# Reading the interface of a PurS minibinder

The target is the bacterial phosphoribosylformylglycinamidine synthase subunit PurS.

Target sequence: MKKYSVRVYVTLRASVLDTAGTAVESGLHQLGYEGVEGVRIGKYIELSLRAESQEKAEADLHEMCDKLLSNPVIENYRFELNPVEA

Starting binder sequence: SGEVLRLLRRFKREFMRAAKRDDLDRAREAIRNFADELSPEYAEMLAMRLSNFFELLDAQEPNGDEEKEPILEEMEKKFDFMEEALRNYIKENQ

Predicted structure:
Amino acid sequence: MKKYSVRVYVTLRASVLDTAGTAVESGLHQLGYEGVEGVRIGKYIELSLRAESQEKAEADLHEMCDKLLSNPVIENYRFELNPVEA
Amino acid sequence: SGEVLRLLRRFKREFMRAAKRDDLDRAREAIRNFADELSPEYAEMLAMRLSNFFELLDAQEPNGDEEKEPILEEMEKKFDFMEEALRNYIKENQ
Repeated sequence: MKKYSVRVYVTLRASVLDTAGTAVESGLHQLGYEGVEGVRIGKYIELSLRAESQEKAEADLHEMCDKLLSNPVIENYRFELNPVEA
Repeated sequence: SGEVLRLLRRFKREFMRAAKRDDLDRAREAIRNFADELSPEYAEMLAMRLSNFFELLDAQEPNGDEEKEPILEEMEKKFDFMEEALRNYIKENQ
């Protein structure tokens, strides 16, 4: 088993309305930052994963993102894996 | 054990009925009611899964019908994944 340090980035697809981003943009305008446009909020997730290989780790991460970490119909995801020693 | 699976099936029925009718307030209420019926252990275990349903509801907007069908299909998949997770958890803790 090998250990991987993983960073997962989940963002809404461009066509999907981001109501939280709209609220943040409005809040920034109220603070005087009128030049702010198009705020988009995503999820950043850090995890460690043990797998037999990087290929297996990537397959598992795709499943984890599809099943739990994201809603693929409305979100894109990408991840970065780095081998580590515990 | 079997009680949480019965609660999940009731939740799915109420949620999907509301979501298909664009009754987003009732769909959100179905999530909250299910969460309130869970033990703290199950509530913690399922928290992110329940958040996914809120995200899917928030993505629904008064847009064309073509965007609604894929969101409803994802909701069905998320219910399947949640049931699988619960069944595995119950099996591991018997």

All structures and binding outcomes here are computed predictions, with no affinity measurements behind them.

## Binder helix 3 and the target's L68–I74 stretch

The first mutant, M48L/R49V/N52S/E84D, is predicted to bind far worse than the starting binder, which remains the parent sequence. In the parent, binder M48 rests against target L68 and L69, binder R49 meets target L68, and binder N52 hydrogen-bonds to target L68 and N71. Binder E84 has no steady contact. Shortening this cluster may dismantle it, but the mutant has no reliable modelled placement, and no substitution can be blamed alone.

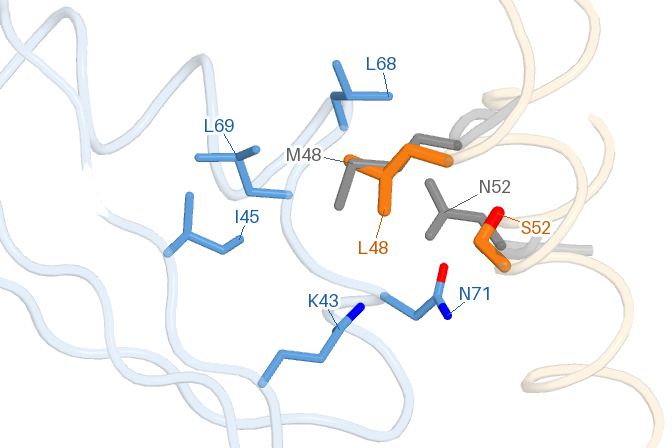
M48L and N52S near target K43, I45, L68, L69 and N71, with old side chains gray, new ones orange and target residues blue. Here and below, any dashes link polar atoms that lie close in one sampled model; the text goes by what most predictions agree on, which may be fewer bonds.

M48R/E55Y/L56W/A59L is predicted to impair binding severely. In the parent, binder E55 forms a salt bridge with target K43 and a hydrogen bond with target N71, while binder L56 and A59 lie against target I74. Tyrosine cannot keep the salt bridge, and the larger side chains may crowd the interface.

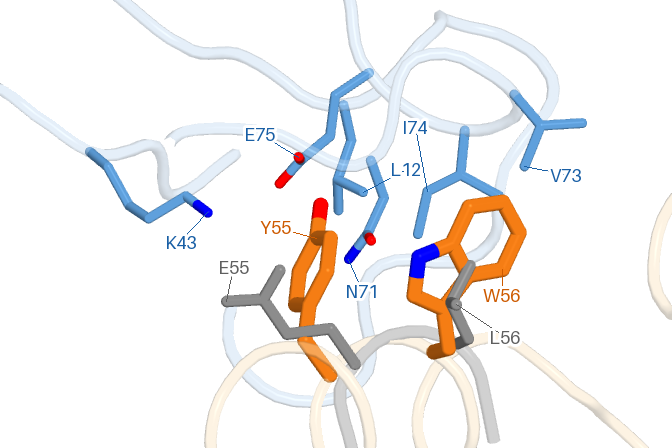
E55Y and L56W, overlaid on the parent's pose, with target L12, K43, N71, V73, I74 and E75.

With L56V, predicted affinity decreases sharply. Binder L56 fits against target N71 and I74. Valine is also hydrophobic, but it is shorter and branches closer to the backbone, so it probably reaches these partners poorly and suits the helix less well.

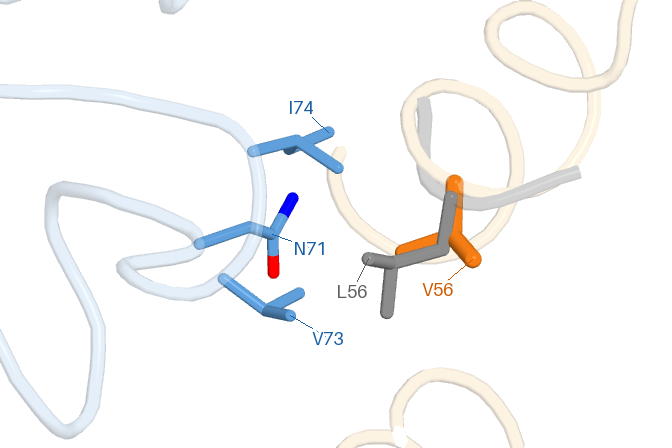
L56V, overlaid on the parent's pose, with target N71, V73 and I74.

N52Y is predicted to bind much worse. Binder N52 hydrogen-bonds to the backbone of target L68 and, through its own backbone, to target N71. Such bonds require the chains to sit close together, which likely leaves no room for an aromatic ring.

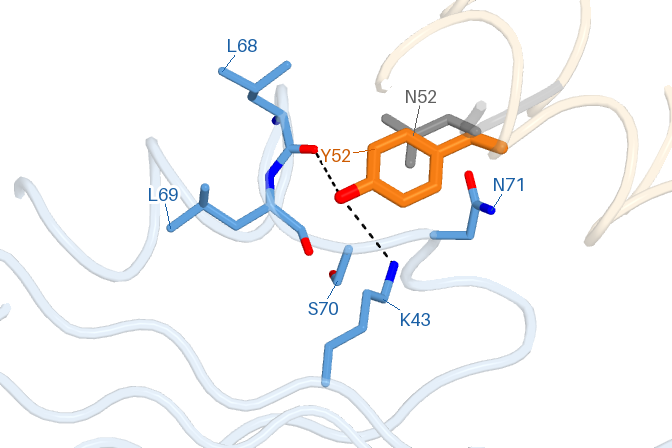
N52Y beside target K43, L68, L69, S70 and N71.

## Around target I74, and out to binder helix 1

I71L is predicted to impair binding. On binder helix 4, I71 presses against target I74, whereas leucine only grazes target V73 and I74. New contacts appear elsewhere: binder E66 hydrogen-bonds to target S15 and touches target V16, and binder K78 bonds to the backbone of target K67. These apparently fail to offset the looser hydrophobic fit.

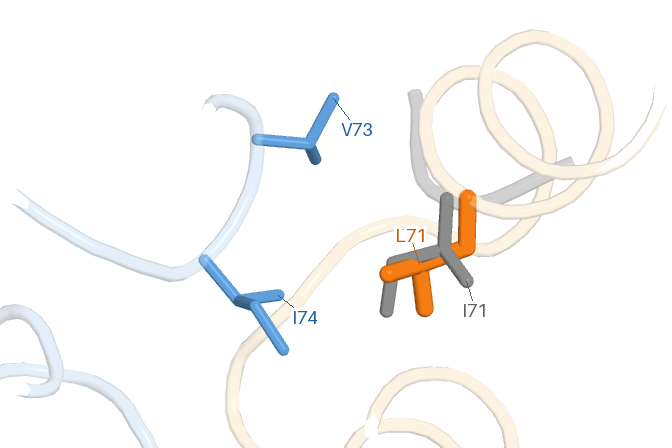
I71L with target V73 and I74.

R21K leaves predicted affinity essentially unchanged and is not carried forward. This position on binder helix 1 keeps its positive charge, and neither side chain engages the target consistently.

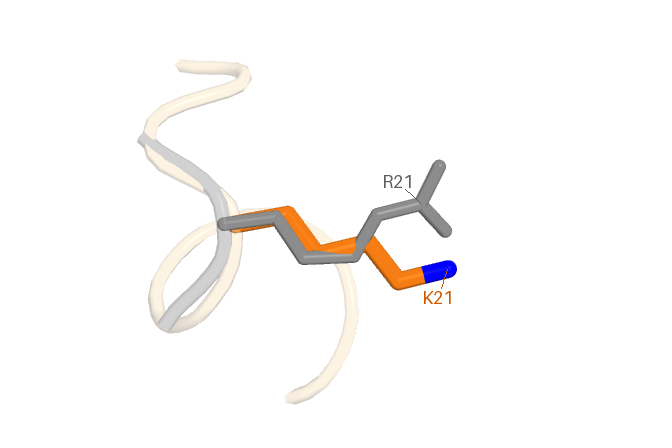
R21K, with no target residue near enough to draw.

For A59I, predicted affinity decreases steeply. Binder A59 already reaches target I74 with just a methyl group. A branched side chain probably overfills that space, even though it adds hydrophobic surface.

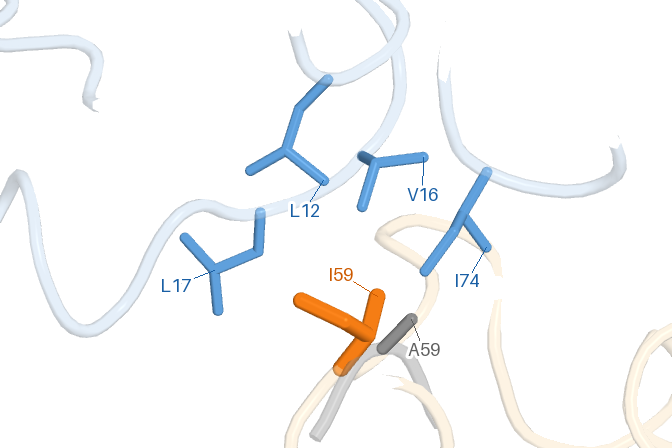
A59I among target L12, V16, L17 and I74.

## Binder helix 4 and its neighbours

L7R/L56G/K78L/F81Y is predicted to bind far worse. Binder K78 hydrogen-bonds to the backbone of target D66 and S70, which a leucine side chain cannot do. Glycine also removes the binder L56 side chain, and tyrosine alters the ring facing target K67. Binder L7 has no steady contact. These effects cannot be separated here.

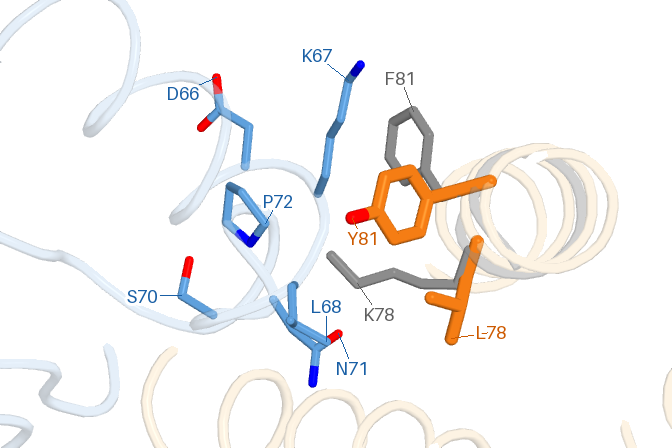
K78L and F81Y, overlaid on the parent's pose, with target D66, K67, L68, S70, N71 and P72.

E74R is predicted to impair binding greatly. Binder E74 lies against target V73 and forms no salt bridge across the interface, so its contacts do not readily explain the loss. Either charge reversal or added bulk could contribute.

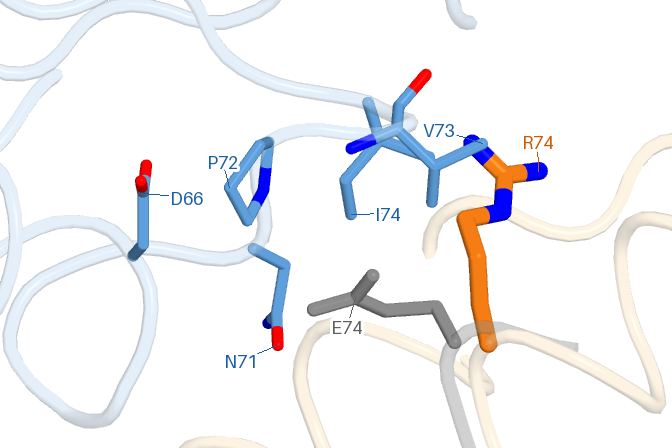
E74R, overlaid on the parent's pose, with target D66, N71, P72, V73 and I74.

F81E brings a large decrease in predicted affinity. The ring of binder F81 leans on target K67. Glutamate could in principle pair with that lysine, but no dependable complex emerges. A nearby opposite charge does not guarantee a useful salt bridge.

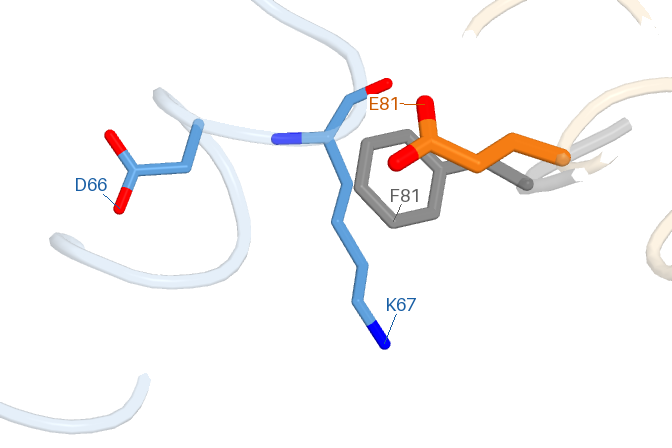
F81E beside target D66 and K67.

The L56Y mutant is predicted to bind much worse. Tyrosine puts a long, rigid ring where leucine meets target N71 and I74. Because the smaller valine also fares badly, the site seems to select for leucine's size and shape.

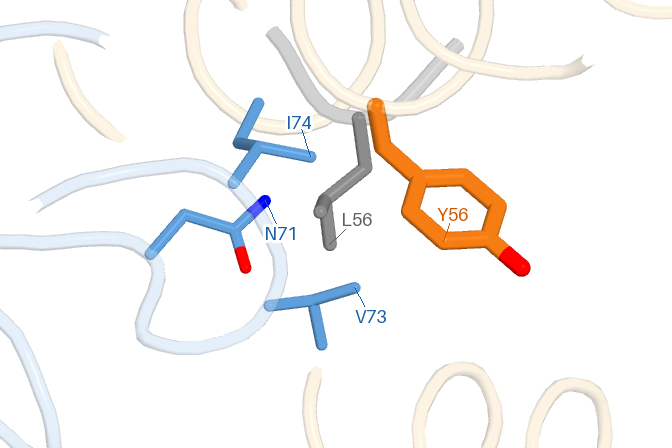
L56Y with target N71, V73 and I74.

R49H/F54Y/P62A/F81N is predicted to improve binding and becomes the parent sequence. Binder H49 keeps the contact with target L68, while binder Y54, like the phenylalanine before it, has no steady partner. Binder A62 gains contact with target L17. Binder N81 still touches target K67 and now hydrogen-bonds to its backbone.

Elsewhere, binder N52 adds a hydrogen bond to target N71, and binder K78 settles against target K67. Asparagine's amide can donate a hydrogen bond, which may explain the contrast with F81E, and replacing proline may relax helix 3. No substitution is tested alone, however, so the credit belongs to the set.

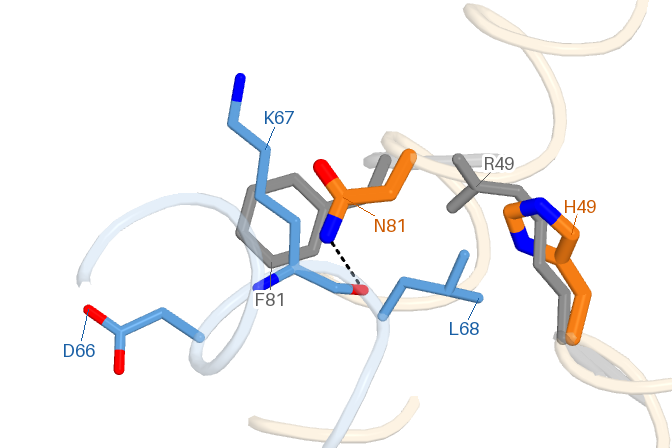
F81N and R49H near target D66, K67 and L68.

## The surface around target N71 and I74

Against this parent sequence, E55H/L56Q/A62Y/I71E is predicted to bind far worse. It removes the acid that pairs with target K43, makes two hydrophobic partners of target I74 polar, and puts a large ring beside target L17. Burying polar groups without bonding partners is costly and may account for part of the loss.

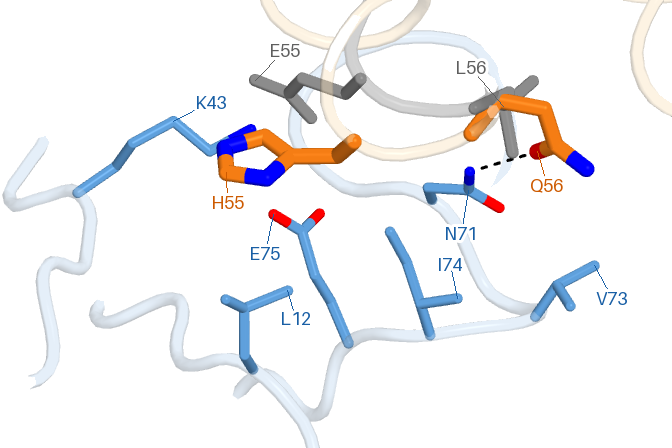
E55H and L56Q with target L12, K43, N71, V73, I74 and E75.

L56G alone decreases predicted affinity sharply. Glycine offers target N71 and I74 no side chain and tends to destabilize helices. Together with the valine and tyrosine mutants, this suggests that binder L56 is a closely fitted anchor.

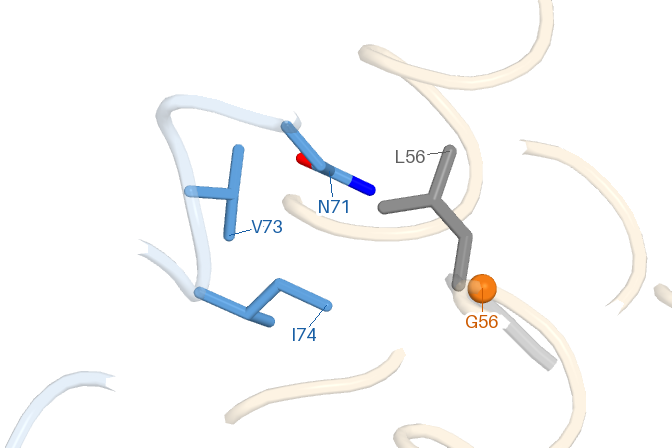
L56G beside target N71, V73 and I74.

D58S/A62G/K78Y/N81E is predicted to impair binding severely. In the parent, binder K78 and N81 together hydrogen-bond to the backbone of target D66, K67 and S70. Replacing both donors plausibly undoes that network. Glycine also removes the methyl group facing target L17, while binder D58 has no steady contact to lose.

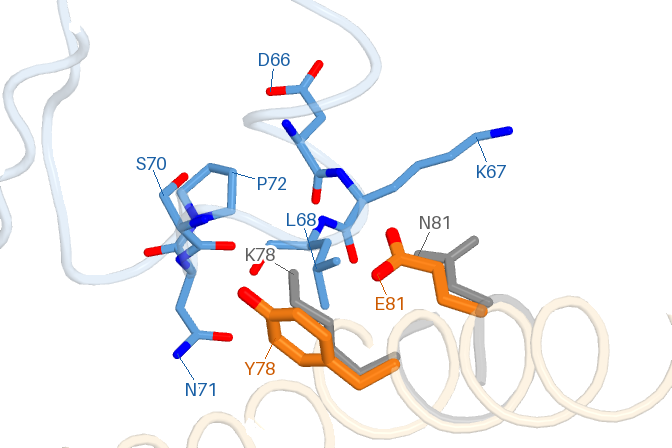
K78Y and N81E, overlaid on the parent's pose, with target D66, K67, L68, S70, N71 and P72.

With A59L, the binder is predicted to bind much worse. Leucine suits a helix better than isoleucine does, yet both fare badly here. Lack of room beside target I74 is therefore the likelier common cause.

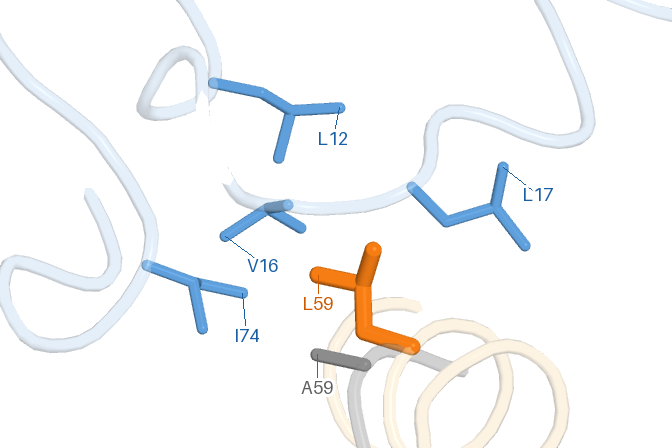
A59L among target L12, V16, L17 and I74.

## From target L68 across to V16

Predicted affinity decreases with M48G/N63V/E74H/N81F. Binder M48 covers target L68 and L69, but glycine only skims the former. Binder V63 loses asparagine's faint contacts with target S15, V16 and L17, while binder H74 still meets target V73. Binder F81 touches target K67 without the backbone hydrogen bond.

Binder N52 also loses its added bond to target N71, and binder K78 trades its packing against target K67 for a backbone hydrogen bond. The result is consistent with a preference for asparagine at binder position 81, but losing the methionine could matter as much.

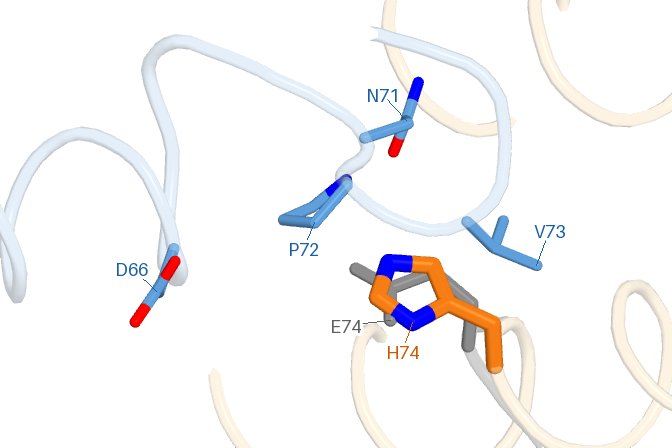
E74H with target D66, N71, P72 and V73.

N52E is predicted to impair binding greatly. Binder N52 bonds to both the target L68 backbone and target N71. Glutamate is longer, and its charged side chain cannot donate a hydrogen bond. As with tyrosine, the likely problem is a poor fit to a site suited to a compact amide.

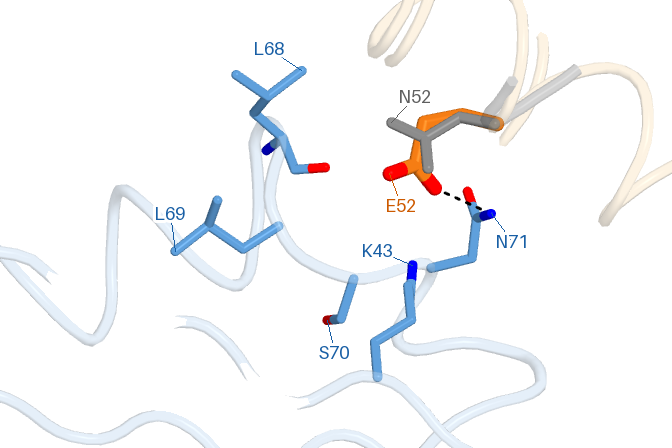
N52E beside target K43, L68, L69, S70 and N71.

With E67L, predicted affinity increases, and the substitution is kept. Binder E67 has no steady contact, whereas leucine brushes target V16. A nonpolar neighbour may suit that valine better than a charge does, though so light a touch does not fully explain the gain.

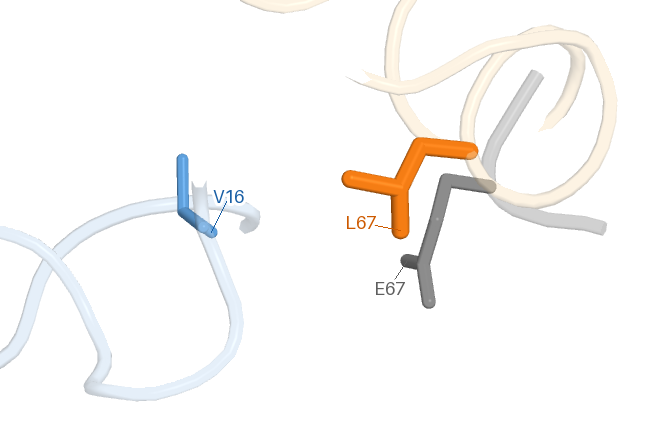
E67L with target V16.

## The interface as a whole

The best design carries R49H/F54Y/P62A/E67L/F81N. It is predicted to bind far better than the starting binder, and its interface is modelled with confidence.

Final binder sequence: SGEVLRLLRRFKREFMRAAKRDDLDRAREAIRNFADELSPEYAEMLAMHLSNFYELLDAQEANGDELKEPILEEMEKKFDNMEEALRNYIKENQ

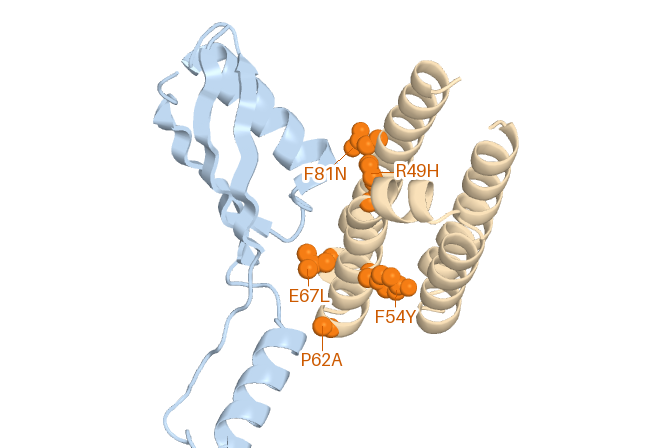
The final complex, with the target pale blue, the binder pale orange and side chains that differ from the start as orange spheres.

The predictions favor a binder that fits closely around target I74, using leucine at binder position 56, a small alanine at 59 and isoleucine at 71. Beside this hydrophobic patch, they favor a compact asparagine at binder position 52 to hydrogen-bond with target L68 and N71, and glutamate over arginine at binder position 74, next to target V73.

Other preferences rest on combined substitutions and are less certain. Binder K78 and N81 supply hydrogen-bond donors to the backbone of target D66, K67 and S70, and binder E55 supplies an acid for target K43. Binder M48 and H49 cover the target's L68–L69 patch.

At the target's V16–L17 loop, the predictions favor leucine over glutamate at binder position 67. In the final model, binder A62 and N63 also rest against this loop, with the asparagine hydrogen-bonding to the backbone of target L17.

In the binder, the predictions argue against enlarging A59 or N52, resizing L56, swapping I71 for leucine, or placing glutamate at position 81. Around target I74, even an exchange between similar hydrophobic residues can lower predicted affinity.